User: The target is the transposase DDE domain from Enterobacterales.

Target sequence: MNVPLRCPDYSCVSRRAKSVNVSFKTPTRGEIAHLVIDSTGLKVFGEGEWKVKKHGQERRRIWRKLHLAVDSKTHEIICADLSLNNVTDSEAFPGLIRQTHRKIRSAAADGAYDTRLCHDELRRKKISALIPPRKGAGYWPGEYADRNRAVANQRMTGSNARWKWTTDYNRRSIAETAMYRVKQLFGGSLTLA

Starting binder: MKELIEEIAKVVNIRPEDLELIAEAEDFPGVYVAEAKNGDIKIFFIIDPEKNDYQVFRFKAEQ

Predicted starting complex, target first:
């Protein structure tokens, strides 16, 4: 359990909400074999843009992106962060992953996370990085073995396809996990929104 | 959905009338954002719907 961050009301200016992970279910324990990180836009219910401005709730509605880290084996959401749209996936990643102190063997994310910032954070925590390099990626000098191996594969084969196959990159997606659980609740009658 | 809101409100100790669903995730069905009157934003998920098993993350807005 993480200690909540204290932030004085008047001096706290951020593009991200501070989170305290509260679960009413007993959380899983131990090593996480495979963590999947992703983000999603938020679809705001039944409220026009003018209503937000008129009622002074503009600050609450500006949170437009949800960042998630999910254990692919247990489907447990391990970390979550809420941000403005102008926070990049890469920028949010270090703070997101630091919400947990559990040991993580590997972490997968899409190419939006192919940055030194994300790879540095994974290396610092001794997590194997499964992040496809961007098209045309070059090697990075220094301790980026996981990334440079993926770049080598991309250069030899012309895409990330072989790398994704050999690393089993496409394990259960967060979207499939969430949809499966919703269908169980409603007997499979719900459609994706 | 009304019953789900009432159940979540009990779990986080907020009156149901003080809790409003404001958004859902575009890519993750069953993931919602709710707002309390005091400005807290909570995310809840349905992980095991047969047992009403939820995860709830509480967020404080940063000024």
């Amino acid at each position: 359990m993480n200690v909540p961050l204290r932030c004085p009301d008047y001096s706290c200016v951020s593009r991200r909400a501070k989170s305290v992970n509260v679960s009413f279910k007993t959380p899983t324990r131990g090593e996480i074999a495979h963590l999947v990180i992703d983000s999603t836009g938020l679809k705001v219910f039944g409220e026009g843009e003018w209503k937000v401005k008129k009622h002074g709730q503009e600050r609450r509605r500006i949170w437009r992106k949800l960042h998630l880290a999910v254990d692919s084996k247990t489907h447990e959401i391990i970390c979550a962060d809420l941000s403005l749209n102008n926070v990049t996936d890469s920028e949010a990643f270090p703070g997101l992953i630091r919400q947990t102190h559990r040991k993580i063997r590997s972490a997968a994310a899409d190419g939006a996370y192919d940055t030194r910032l994300c790879h540095d954070e994974l290396r610092r925590k001794k997590i194997s990085a499964l992040i496809p390099p961007r098209k045309g990626a070059g090697y990075w000098p220094g301790e980026y073995a996981d990334r440079n191996r993926a770049v080598a594969n991309q250069r030899m084969t012309g895409s990330n396809a072989r790398w994704k196959w050999t690393t089993d990159y496409n394990r259960r997606s967060i979207a499939e996990t969430a949809m499966y659980r919703v269908k169980q609740l409603f007997g499979g009658s719900l459609t994706l929104a | 959905m009304k019953e789900l809101i009432e159940e979540i409100a009990k779990v986080v100790n907020i009156r149901p009338e003080d809790l409003e669903l404001i958004a859902e995730a575009e890519d993750f069905p069953g993931v919602y954002v709710a707002e309390a009157k005091n400005g807290d934003i909570k995310i809840f998920f349905i992980i095991d719907p047969e047992k009403n098993d939820y995860q709830v993350f509480r967020f404080k807005a940063e000024q």

Advisor: All structures and outcomes here are model predictions, so experiments might show different effects on binding.

User: In the binder's first strand, A23 packs on target V44, while E35 in the second has no steady contact. What do A23Q and E35W do together?

Advisor: The calculation strongly disfavors this mutant, and no reliable pose emerges. Glutamine may crowd V44, but the tryptophan could also be responsible.

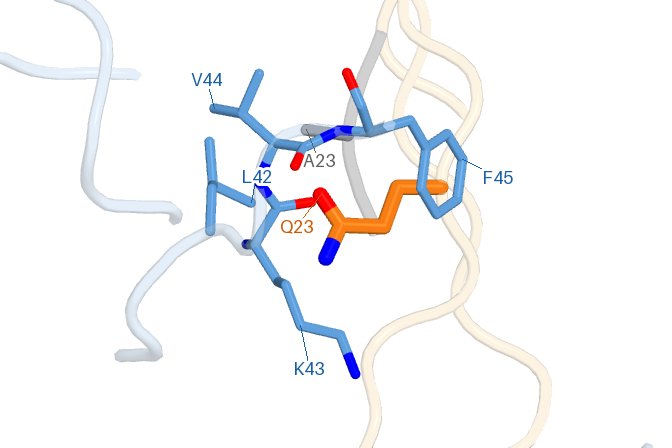
A23Q overlaid on the earlier pose near target L42 to F45, with the old side chain gray, the new one orange and target residues blue. Only one of the repeated predictions is pictured each time, with dashes for its possible hydrogen bonds; the text counts only contacts that most of the models share.

User: Binder I43, in the third strand, only grazes target L66. What about I43Y?

Advisor: It is strongly disfavored, with no dependable placement on the target. A large, polar-tipped ring probably doesn't fit here.

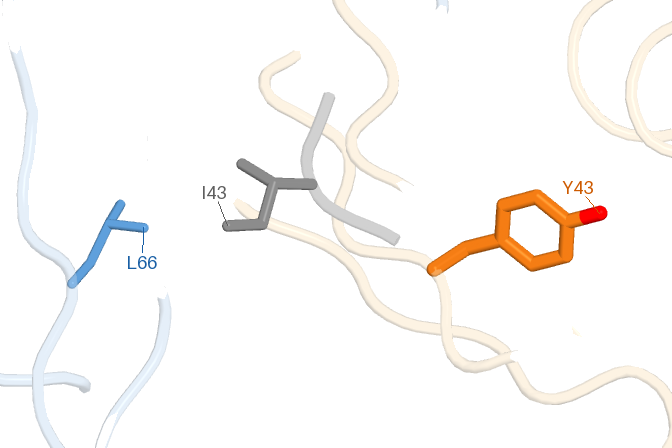
I43Y overlaid on the earlier pose beside target L66.

User: Next are D27E and I47L. The binder's loop residue D27 packs on target T40 and hydrogen-bonds to it through backbone and side chain; I47 packs on target R181.

Advisor: The calculation favors the pair, which becomes the current lead. The pose shifts: E27 keeps only the backbone bond to T40, L47's backbone bonds to R181, and binder L4 gains target L190. The repositioning may help, though neither edit can be credited separately.

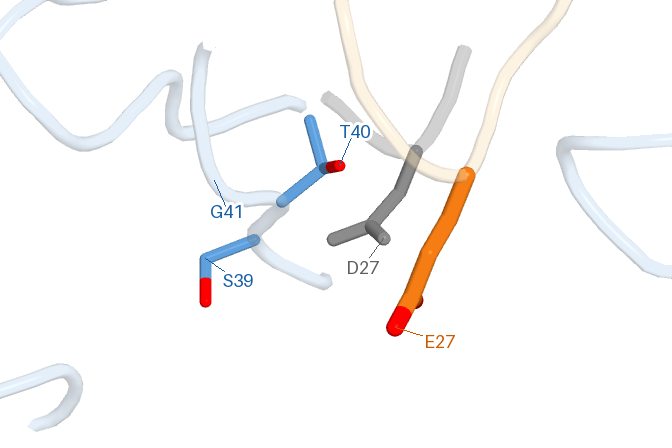
D27E beside target S39, T40 and G41.

User: What about A23E alone, replacing the alanine against target V44?

Advisor: This mutant is heavily disfavored and has no credible pose. Together with the glutamine mutant, it suggests that this snug, nonpolar spot suits a small side chain.

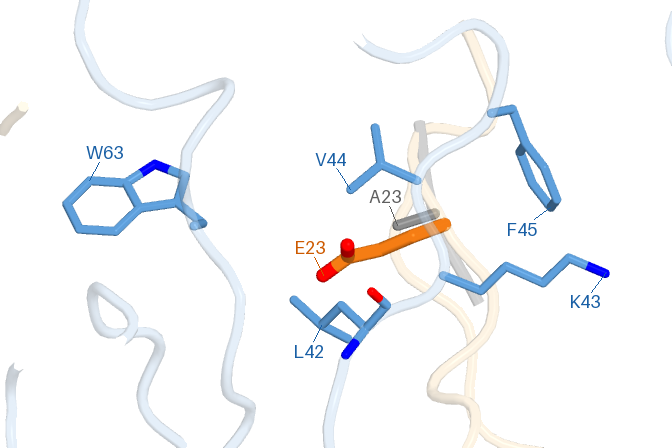
A23E overlaid on the earlier pose near target L42 to F45 and W63.

User: Binder L47 bonds to target R181 through its backbone. How does L47F fare?

Advisor: It is disfavored by the calculation. The ring packs on R181 and the pose moves, adding contacts with target A17 and A193 but losing those with L190, K43 and L66. The extra bulk seems to displace more useful packing.

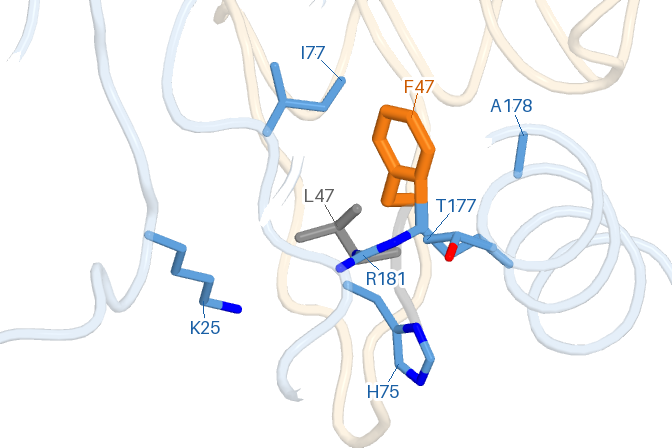
L47F near target I77, A178 and R181.

User: Binder E24 pairs backbones with target K43 and packs on target K43 and F45. And E24A?

Advisor: The calculation disfavors it. Alanine keeps the backbone bond and the F45 contact but no longer packs on K43, and binder L4 leaves target L190. Glutamate's length, and perhaps its charge, probably suits the neighboring lysine.

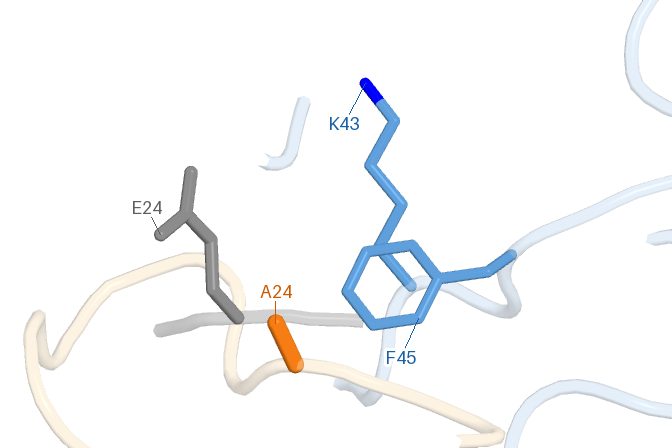
E24A beside target K43 and F45.

User: The binder's loop residue F28 sits against target D38, T40, L68, I174 and A175. What does F28Y do?

Advisor: F28Y is favored and joins the current lead. In a shifted pose, tyrosine hydrogen-bonds to D38 and packs on T40, L68, I174 and M179. Its hydroxyl likely satisfies the aspartate while the ring keeps its nonpolar neighbors.

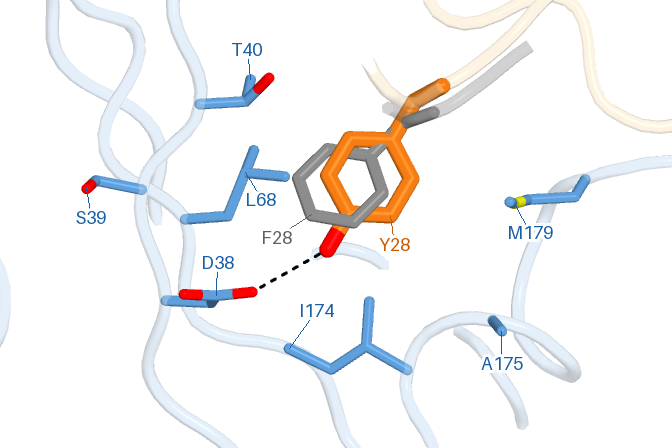
F28Y among target D38, T40, L68, I174 and M179.

User: Binder E20, in the first strand, has no stable partner on the target. What happens with E20R?

Advisor: The charge reversal is disfavored. Arginine finds no steady partner either, so the contacts don't explain the result.

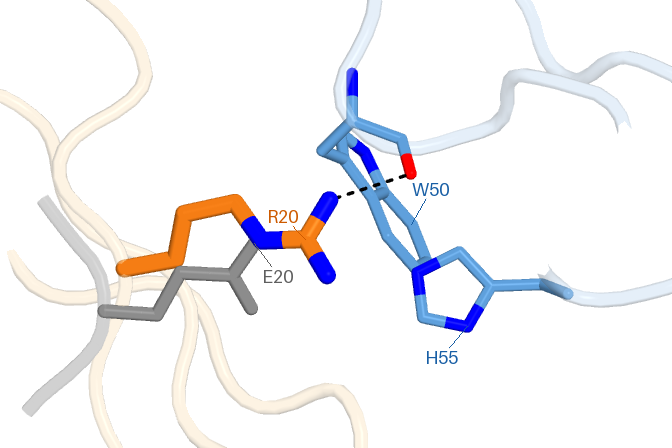
E20R near target W50 and H55.

User: Binder I43 now packs on target L66 and L82, while loop residue K51 makes no lasting contact. What of I43V with K51R?

Advisor: The calculation disfavors this combination. The pose shifts, valine loses both leucines, and R51 lies near target K25. Lost packing or repulsion between like charges could each contribute.

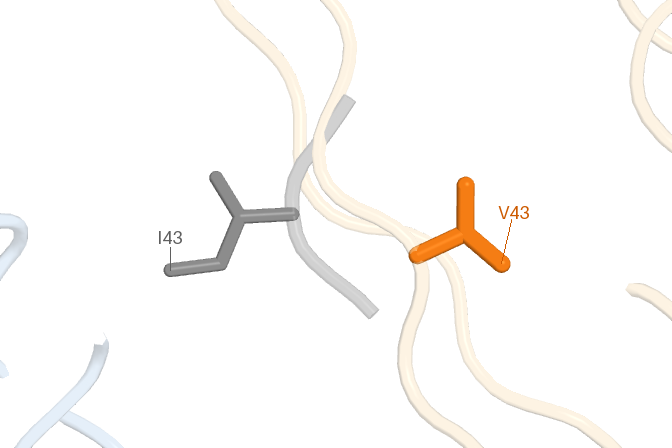
I43V, with the old binder overlaid on the new pose and no target residue close enough to draw.

User: In the binder's fourth strand, D53 packs on target K25 and forms a salt bridge with it. What about D53I?

Advisor: The calculation is essentially indifferent, so the current lead stays. Isoleucine just brushes target S23 and K25, while binder E26 regains packing on target K43. The salt bridge appears dispensable.

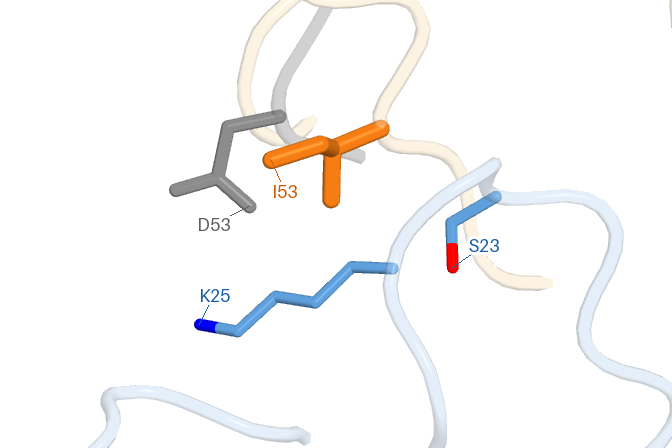
D53I beside target S23 and K25.

User: Suppose E20R, at that contact-free position, comes with I46T, whose third-strand isoleucine packs on target F186?

Advisor: That mutant is strongly disfavored. R20 still has no partner, and T46 leaves F186 and only skims target I77. The shifted binder also loses packing on target L68 and F24, and the K25 salt bridge. As this is worse than E20R alone, a smaller, polar residue at 46 probably adds harm.

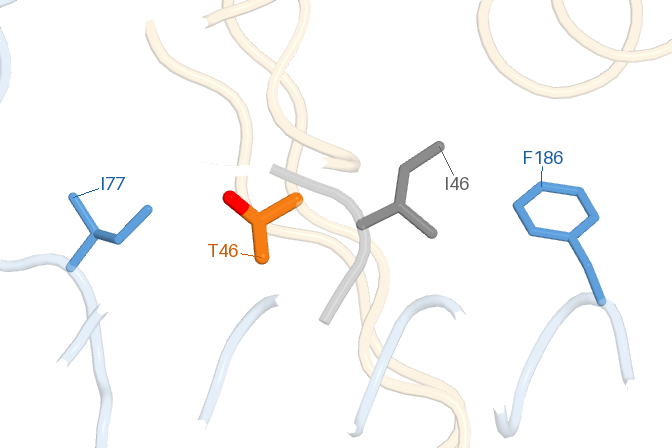
I46T near target I77 and F186.

User: And I46T with K51R, replacing the isoleucine on target F186 and the unengaged lysine?

Advisor: The calculation disfavors them. T46 packs on target I77 and R51 bonds to the backbone of target T26. As the pose moves, binder I43 loses target L66 and L82, and binder F45 loses L68. The new contacts apparently don't make up for that hydrophobic packing.

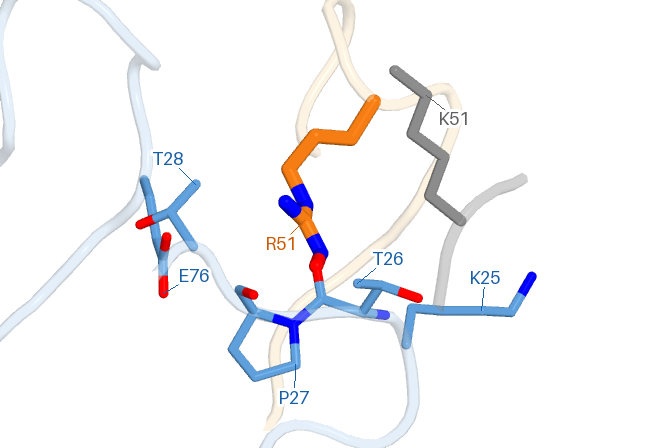
K51R near target K25, T26 and E76, with the old binder overlaid on the new pose.

User: What if E20R, where glutamate touches nothing steadily, accompanies I43V, where isoleucine rests on target L66 and L82?

Advisor: It is neither favored nor disfavored, leaving the current lead unchanged. In a shifted pose, R20 packs on target W50 and valine keeps both leucines. Valine thus seems tolerable when that packing survives.

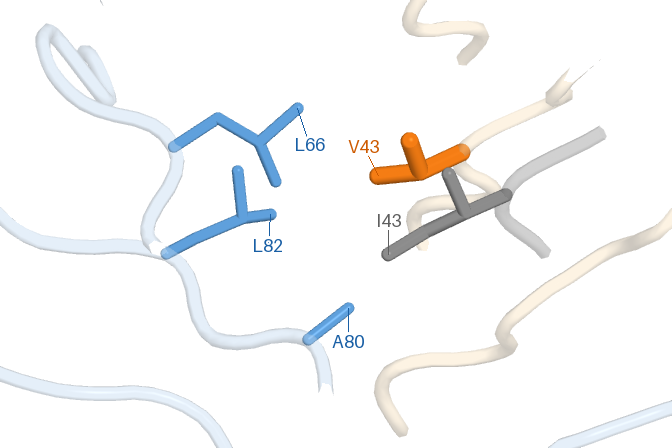
I43V beside target L66, A80 and L82.

User: How about E20R with the third-strand edit K42Y? Neither old binder residue has a steady target contact.

Advisor: This pair is favored by the calculation, and both edits enter the current lead. R20 bonds to the backbone of target G48, despite lying near the positive target R60. Y42 has no steady contact, but its neighbor I43 gains target A80 and D81. Since E20R alone is disfavored, tyrosine appears to matter, perhaps by settling the strand, though it may need the arginine.

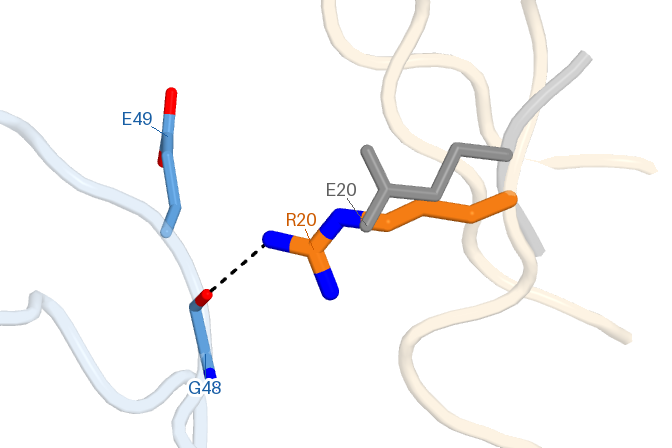
E20R beside target G48 and E49.

User: Binder D53 now only grazes target S23 and F24. What does D53I do in this setting?

Advisor: The calculation sees little difference, and the edit isn't kept. Isoleucine makes no steady contact, consistent with a peripheral position.

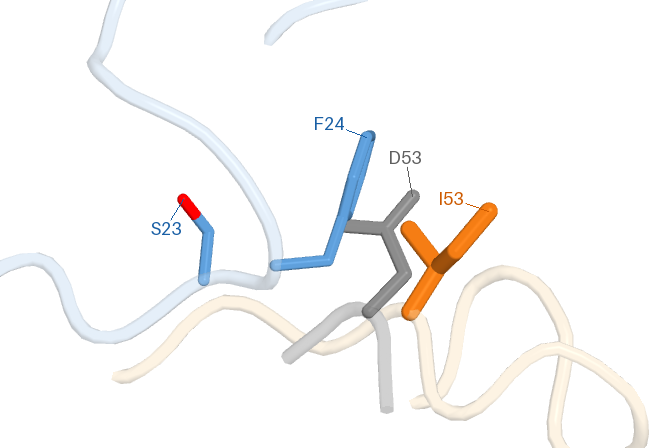
D53I near target S23 and F24.

User: Which design is best overall, and what does this target want?

Advisor: The best carries E20R, D27E, F28Y, K42Y and I47L. It is strongly favored over the start, with a confidently predicted interface.

Final binder: MKELIEEIAKVVNIRPEDLRLIAEAEEYPGVYVAEAKNGDIYIFFILDPEKNDYQVFRFKAEQ

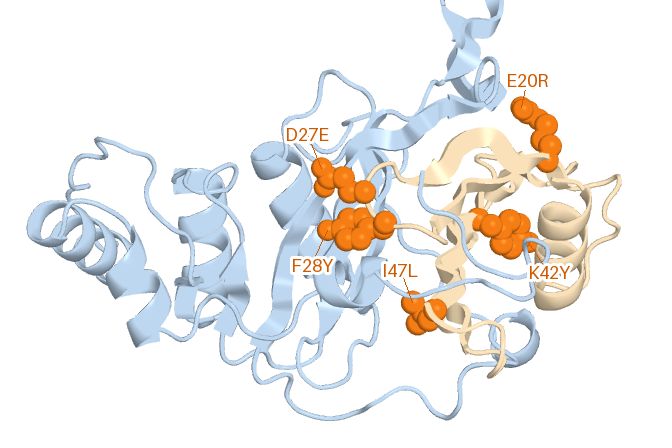
The final complex, with the target pale blue, the binder pale orange and changed side chains as orange spheres.

The predictions favor a binder whose residues 22, 24 and 26 pair backbones with target F45, K43 and G41. Along that edge they favor small alanine at 23, glutamate at 24 against target K43, and tyrosine at 28, combining ring packing with a hydrogen bond to target D38.

Nonpolar binder residues I43, F45 and F57 cover the patch around target L66, L68, I77, A80 and L82, although F45 and F57 are never varied. E27 with L47, and R20 with Y42, are supported only as pairs, while 53 accepts aspartate or isoleucine.

The predictions argue against long polar side chains at 23, tyrosine at 43, phenylalanine at 47, alanine at 24 and arginine at 20 on its own. Threonine at 46 and arginine at 51 also look unpromising, though each appears only alongside another edit.